The target is the bifunctional UDP-N-acetylglucosamine diphosphorylase/glucosamine-1-phosphate N-acetyltransferase GlmU.

Target sequence: MNDRWQLALAERELRARINKQWLANGVTMVDPRQTFIDVTVQIGKDVTLLPGTILQGATVIGDNCEIGPNTRLIDTVVGSGSHVESTVARTSTIGKNAHVGPFANLEPRSSVADNAITSSFYDGQQ

Starting nanobody, numbered sequentially along the chain: EVQLVESGGGLVQAGGSLRLFCAASGFDLRFYTIAWLRQAPGKRREWVADIFTTVSAEYADSVKDRFTISRDNAKNTVSLQMNSLKPEDTAIYFCARAPLGDPGVKWDPDEGGDYWGQGTQVTVSS

The two are predicted to dock like this:
């Protein structure tokens, strides 16, 4: 697989397979073609993923969350009932019923408390 | 109710090994950072190690390369493998759940967490 075109086709097929499984398990996706989920990710019940959502690594999404649009979570856990919009988060923790973003940046090992509502352009640091 | 229970402590000769366990109940371990702290007689409690996900462990300099923290989500436990033990490792060891941060408030790992156990004694003889 040395051809970058062939690699892109393989990734598209894998994405479709992964997303089909999550849709069958009750995850809502507004646009599966714009939803990117690593095989290692865990997603709870009644989660909605908006377009441009990228979930990577050891990320865990609790029940009843809404993630996106344009949101990238890497090795990040999100407590149940939370809304995460236009946010990049790395190795961080978002509590239950939190509202994060838009345009938030969570640096590694930072956290957002349960029920917190961040400002736009929130910069979370350890 | 949230509980953390430490076990596995005991008496061991210098150079030996011991494995501590922290059993969590009343919450889903996947959504929290779990830390190990220790307190020797007459000394302040100090942070030893913590684990956010299986890929995000950190260690105090004094235990680096000798101690390994790991997580077993199926058993809802965190463990601390302690090798090459020294008399200065003698302490009561506690596990603690790190609090989720308020926006703009920095967590101090030496303060432990919002819940912690009763501790388990480790004694290293010379």
């Amino acid at each position: 697989m040395n051809d970058r075109w062939q690699l892109a086709l393989a990734e598209r097929e894998l994405r479709a397979r992964i997303n089909k499984q999550w849709l069958a398990n009750g995850v809502t996706m507004v646009d599966p073609r714009q939803t990117f989920i690593d095989v290692t990710v865990q997603i709870g019940k009644d989660v909605t993923l908006l377009p441009g959502t990228i979930l990577q690594g050891a990320t865990v999404i609790g029940d009843n969350c809404e993630i996106g649009p344009n949101t990238r979570l890497i090795d990040t856990v999100v407590g149940s009932g939370s809304h995460v919009e236009s946010t990049v988060a790395r190795t961080s923790t978002i509590g239950k019923n939190a509202h994060v973003g838009p345009f938030a940046n969570l640096e590694p090992r930072s956290s957002v408390a349960d029920n917190a509502i961040t400002s736009s352009f929130y910069d979370g640091q350890q | 109710e949230v509980q953390l229970v430490e076990s596995g402590g005991g008496l061991v000769q210098a150079g030996g090994s011991l494995r501590l366990f922290c059993a969590a109940s009343g919450f889903d371990l996947r959504f929290y950072t779990i830390a190990w702290l220790r307190q020797a007689p007459g000394k302040r409690r100090e942070w030893v190690a913590d684990i956010f996900t299986t890929v995000s462990a950190e260690y105090a300099d004094s235990v680096k390369d000798r101690f390994t923290i790991s997580r077993d989500n199926a058993k809802n436990t965190v463990s601390l493998q302690m090798n090459s033990l020294k008399p200065e490792d003698t302490a009561i060891y506690f596990c603690a759940r790190a609090p989720l941060g308020d926006p703009g408030v920095k967590w101090d790992p030496d303060e432990g967490g919002d819940y912690w156990g009763q501790g388990t004694q480790v004694t290293v003889s010379s």

All structures and effects on binding described here are computed predictions, plausible but unmeasured.

## Variant 1

With F52L, E58Y and P103G, predicted target binding is greatly diminished. In the starting nanobody, Phe52 of CDR2 rests on target Thr76, Val77 and Thr91 to Thr93, Glu58 forms a salt bridge with target Arg109, and Pro103 of CDR3 lies against target Ala116 and Tyr122. The variant cannot be placed reliably, and the loss cannot be assigned to one mutation. The starting sequence remains the working design.

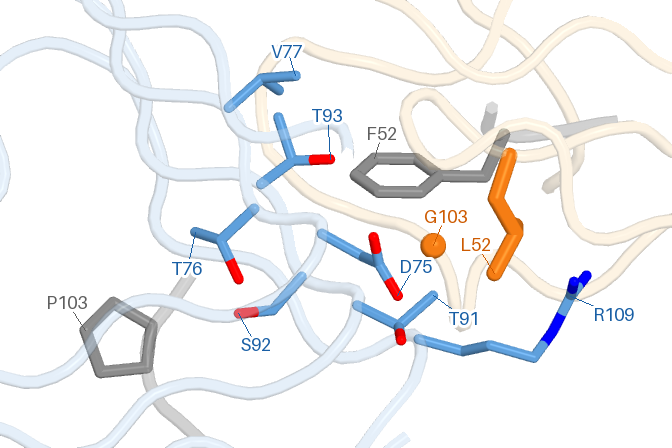
F52L and P103G laid onto the earlier pose near target Val77, Thr91 and Arg109, with old side chains gray, new ones orange and target residues blue. Dashes in these pictures mark polar contacts in a single prediction; the text follows the consensus of the predictions, so the two can differ.

## Variant 2

Per the model, F52L with P103G probably lowers affinity for the target. The pair removes an aromatic ring and frees a backbone that proline restrains, and no dependable pose emerges. The decline is smaller than in variant 1, suggesting that Glu58 is preferable to tyrosine in this background. Neither mutation is kept.

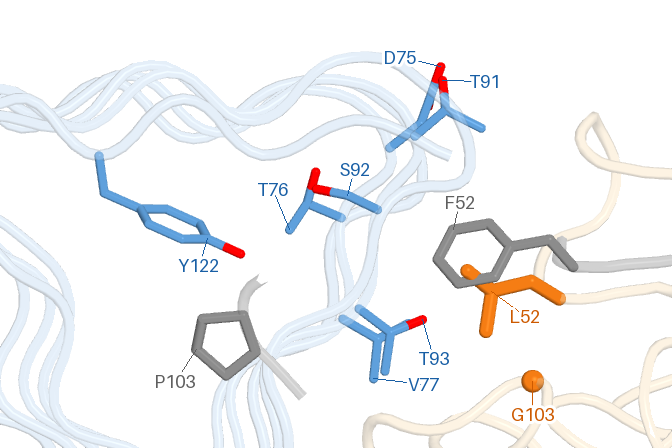
F52L and P103G with target Val77, Thr91, Thr93 and Tyr122.

## Variant 3

The F31M and F52W variant's predicted grip on the target is far looser than before. Phe31 of CDR1 ordinarily covers a largely nonpolar patch formed by target Val60, Gly62, Val77, Val78 and Gly79. Flexible methionine may cover it less well, or tryptophan may be too bulky at position 52, but the pose is too uncertain to tell. The working design is unchanged.

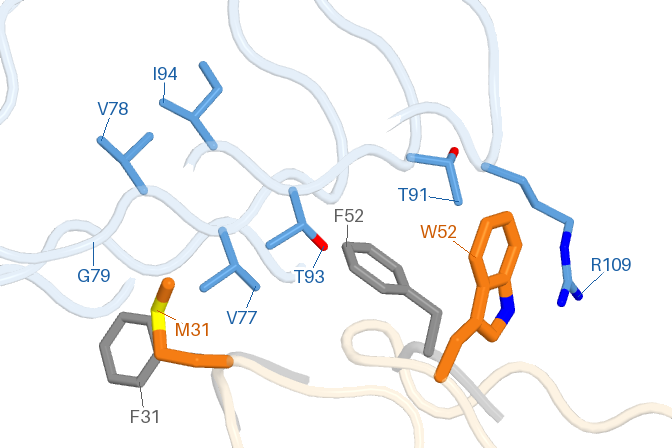
F31M and F52W with target Val77, Val78, Thr91 and Thr93.

## Variant 4

With F31Y and G104Y, the modelled interface is likely much worse than that of the working design. Tyr31 adds a hydroxyl where Phe31 meets the target's valines, while Tyr104 puts a large ring where glycine only grazes target Tyr122. Burial of a polar group and crowding of the loop are both possible causes, though no reliable structure supports either. The variant is discarded.

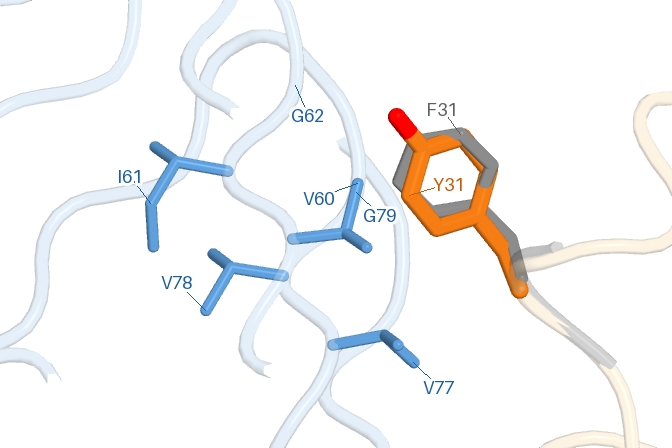
F31Y laid onto the earlier pose beside target Val60, Gly62, Val77 and Val78.

## Variant 5

In the G101V, P103G and G104K mutant, predicted target binding is enhanced. Val101 retains a backbone hydrogen bond to target Ser111 but loses the one to Ala113. Gly103 trades proline's packing for a main-chain bond with target Ser111, and Lys104 bonds to the backbone of target Pro108.

Nearby, binder Asp102 and Val105 gain bonds to the backbones of target Ala113 and Arg109, respectively, and binder Phe52 now also meets that arginine. CDR3 appears to settle into a better hydrogen-bonded arrangement, although no single mutation can be credited. All three enter the working design.

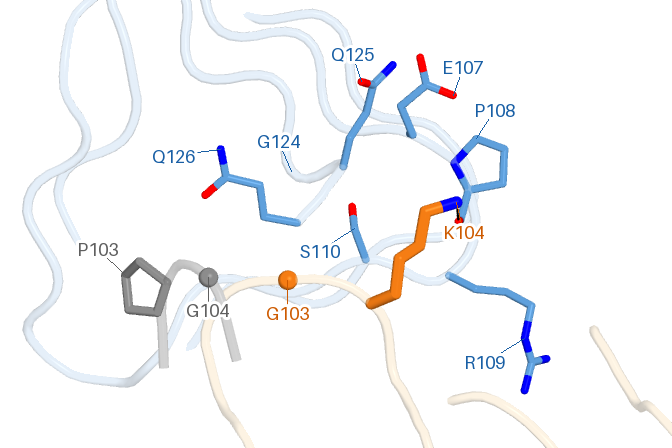
P103G and G104K, with the old binder laid onto the new pose, near target Glu107, Pro108 and Arg109.

## Variant 6

According to the model, T53N with D102N probably boosts affinity. Thr53, which by now lies against target Val77, becomes an asparagine that bonds to the backbone of target Asp75. Asn102 preserves the bond to target Ala113, and binder Lys104 gains a salt bridge with target Glu107. The added polar contacts may explain the gain, as may the removal of a negative charge near an acidic target surface. Both mutations are carried forward.

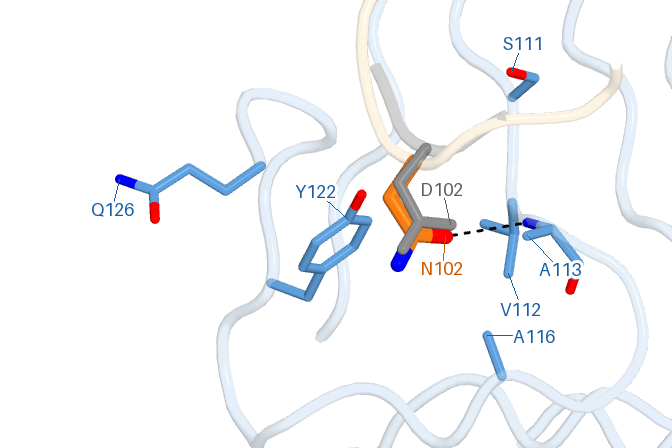
D102N with target Ser111, Val112 and Ala113.

## Variant 7

The V55N and S56W variant is expected to hold the target more loosely than before. Val55 only brushes target Ala58 and Asp75, and Asn55 finds no lasting partner. Trp56 lies against target Thr91 and Pro108, whereas serine scarcely reaches the former. The contacts therefore do not explain the decline, and the pair is dropped despite its added packing.

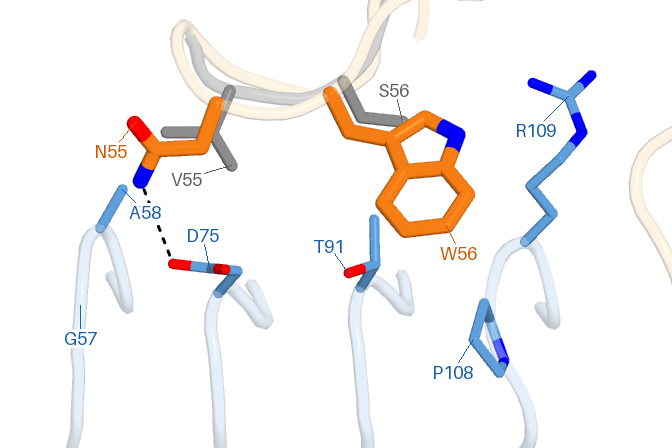
V55N and S56W with target Ala58, Asp75, Thr91 and Pro108.

## Variant 8

For R30V with V101S, the computed interface is likely poorer than the working design's. Val30 still touches target Val60 but cannot make arginine's hydrogen bond to target Gln42. Ser101 keeps the backbone bond to target Ser111. The missing bond at position 30 is a plausible cause, although serine could also alter the loop's preferred shape. Arg30 and Val101 stay.

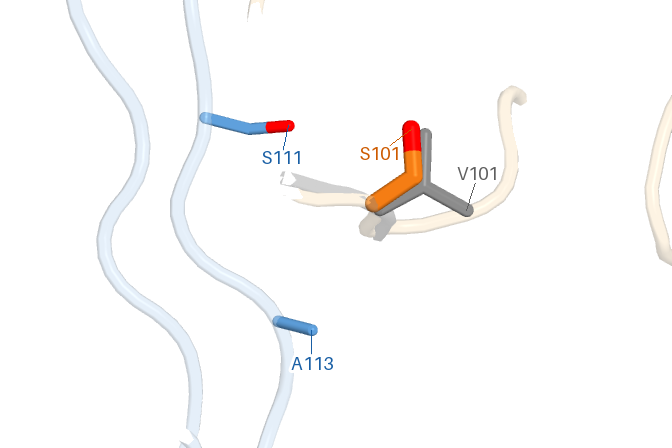
V101S beside target Ser111 and Ala113.

## Variant 9

With T54I, L100A and K104H, modelled binding is sharply diminished. Ile54 loses a marginal contact with target Ala58, and Ala100 gives up leucine's packing on target Thr93, merely grazing Asp114. His104 leans on target Arg109 but replaces neither lysine's salt bridge to target Glu107 nor its bond to Pro108.

Binder Asn102 and Gly103 also lose their bonds to target Ala113 and Ser111, and binder Phe52 leaves target Arg109. This suggests a disturbance that spreads along CDR3 and beyond. None of the mutations is retained.

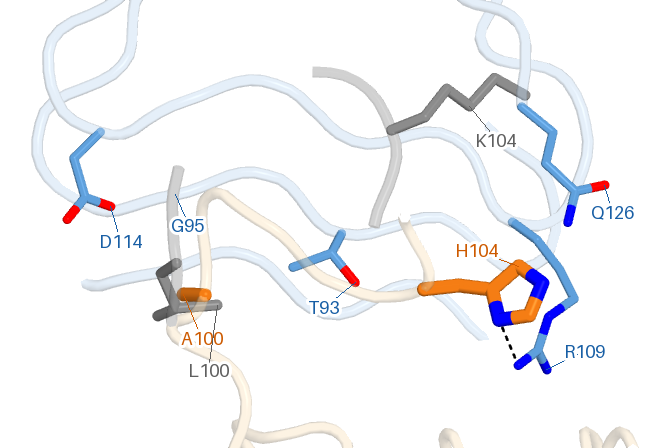
L100A and K104H, with the old binder laid onto the new pose, near target Thr93, Arg109 and Asp114.

## Variant 10

Per the model, T33Y probably lowers affinity substantially. Thr33 makes only glancing contact with target Thr93, yet tyrosine alone leaves the complex without a credible pose. A likely inference is that the position lacks room for a large ring, since light contact need not mean empty space. Thr33 is kept.

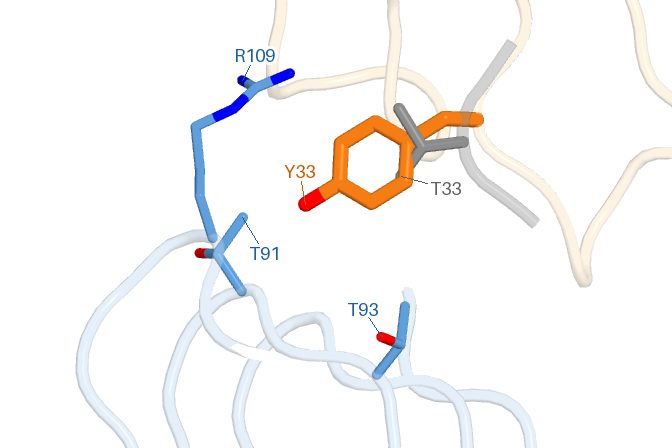
T33Y with target Thr91, Thr93 and Arg109.

## Variant 11

The D50A, F52M and N53S variant's computed grip is much looser than before. In the working design, Asp50 forms a salt bridge with target Arg109, Phe52 contacts target Thr91, Ser92 and Arg109, and Asn53 bonds to target Asp75. Alanine removes the charge, methionine the ring and serine some polar reach. With no trustworthy pose, their effects cannot be separated, and all three are set aside.

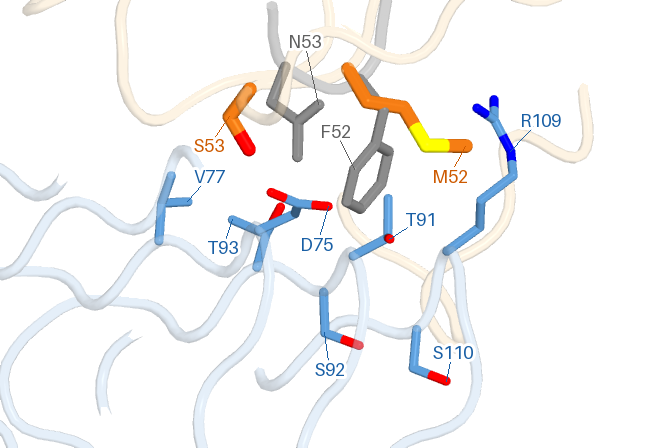
F52M and N53S laid onto the earlier pose near target Asp75, Thr91, Ser92 and Arg109.

## Variant 12

With V101Y, the predicted interface is likely about equal to that of the working design. Both residues bond to target Ser111 through the backbone, as glycine and serine also do here. The larger side chain adds no contact, which probably explains its neutral effect. Val101 remains.

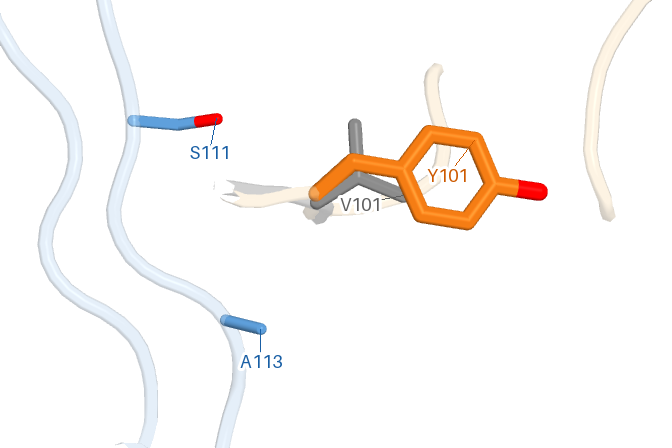
V101Y beside target Ser111 and Ala113.

## Variant 13

In the E58Y mutant, predicted target binding is enhanced. Tyrosine forfeits the salt bridge to target Arg109 but continues to lie against it. An aromatic face suits arginine's flat, charged end, and binder Asp50 still supplies a countercharge. Because the same mutation appears harmful in variant 1, its benefit presumably depends on its surroundings, perhaps the rearranged CDR3. Tyr58 joins the working design.

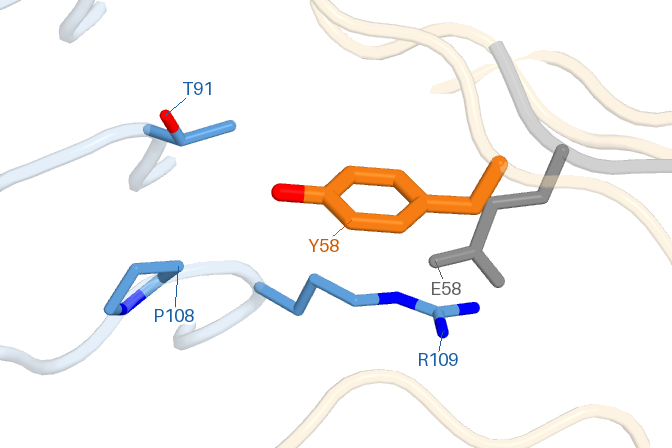
E58Y with target Thr91, Pro108 and Arg109.

## Variant 14

The model indicates that R30F with F52H probably lowers affinity by a wide margin. Beforehand, Arg30 rests on target Val60, and Phe52 on target Thr91 and Arg109. Phenylalanine removes side-chain hydrogen bonding at position 30, while histidine makes a packing position more polar. Either could matter, but the variant has no well-defined pose to examine. It is not adopted.

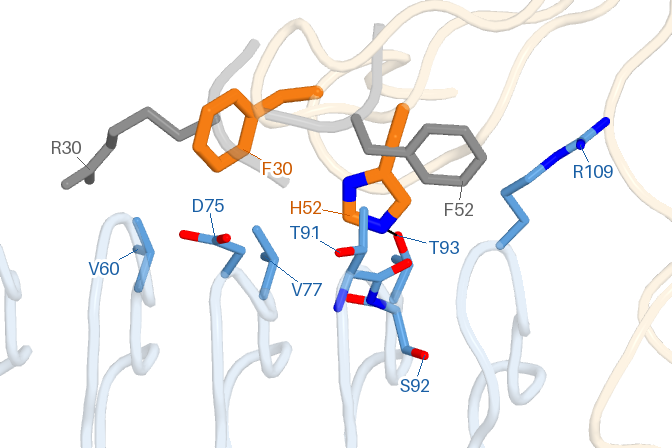
R30F and F52H with target Val60, Val77, Thr91 and Arg109.

## Variant 15

The D50E, F52E and N102V variant is predicted to grip far more loosely than before. Glu50 lengthens the side chain that pairs with target Arg109, Glu52 puts a charge where a ring meets target Thr91, and Val102 lacks the amide that bonds to target Ala113. Each is a possible liability, though the uncertain placement leaves the cause open. The working design stands.

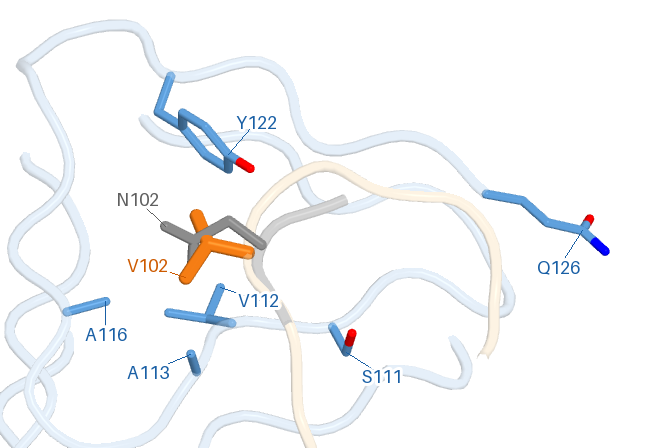
N102V with target Ser111, Ala113 and Tyr122.

## Variant 16

With F52L and T54V, the modelled interface is likely better than that of the working design. Leu52 contacts target Val77 in place of Thr91 and Arg109, a natural pairing of aliphatic side chains. Val54 makes no consistent contact, where threonine skims target Ala58. Binder Phe31 exchanges target Val77 for Ile61, while binder Val55 and Val105 gain packing on target Asp75 and Arg109, respectively.

The gain may reflect this broader repacking. F52L also occurs in variants 1 and 2, so its acceptance here may depend on Val54 or on the mutations already adopted. Both are kept.

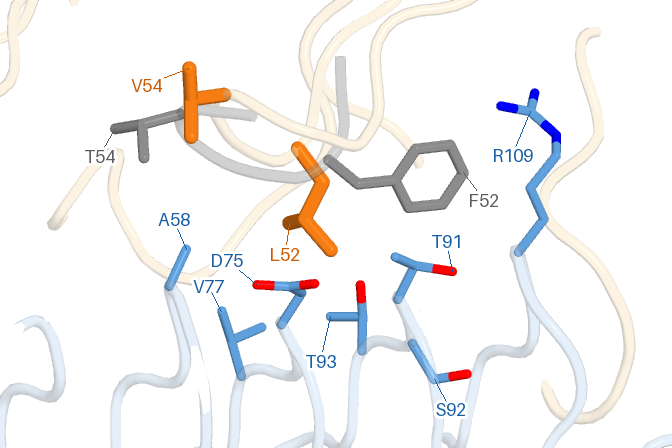
F52L and T54V with target Ala58, Asp75, Val77 and Arg109.

## The resulting design

Variant 16 is the best design overall, carrying F52L, T53N, T54V, E58Y, G101V, D102N, P103G and G104K. Its interface is modelled with confidence, and its predicted binding is far better than that of the starting nanobody.

Final sequence: EVQLVESGGGLVQAGGSLRLFCAASGFDLRFYTIAWLRQAPGKRREWVADILNVVSAYYADSVKDRFTISRDNAKNTVSLQMNSLKPEDTAIYFCARAPLVNGKVKWDPDEGGDYWGQGTQVTVSS

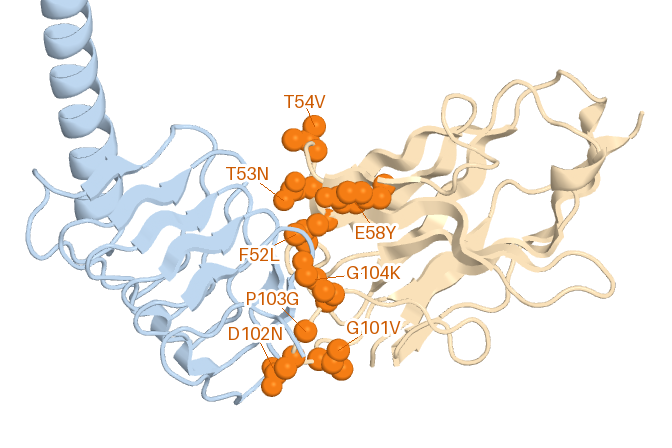
The whole final complex, with the target pale blue, the binder pale orange and side chains that differ from the start as orange spheres.

The predictions favor nonpolar side chains over the target's valines, with Phe31 on target Val60 and Val78, and Leu52 on target Val77. Hydrogen bonds flank this patch, from Arg30 to target Gln42 and from Asn53 to the backbone of target Asp75. In this setting, target Arg109 is best served by an acid at binder position 50 and an aromatic ring at 58.

In CDR3, the favored arrangement places Leu100 on target Thr93 and makes backbone hydrogen bonds from positions 101 and 103 to target Ser111 and from 105 to target Arg109. It pairs the amide of Asn102 with target Ala113 and the charge of Lys104 with target Glu107, with glycine between them. Position 101 accepts valine or tyrosine.

The predictions argue most directly against tyrosine at binder position 33. With less certainty, because these mutations come in combination, they disfavor replacing Arg30, Phe31 or Asp50, putting tryptophan, methionine or a polar residue at 52, shortening Leu100, and losing the polar contacts of Asn102 and Lys104.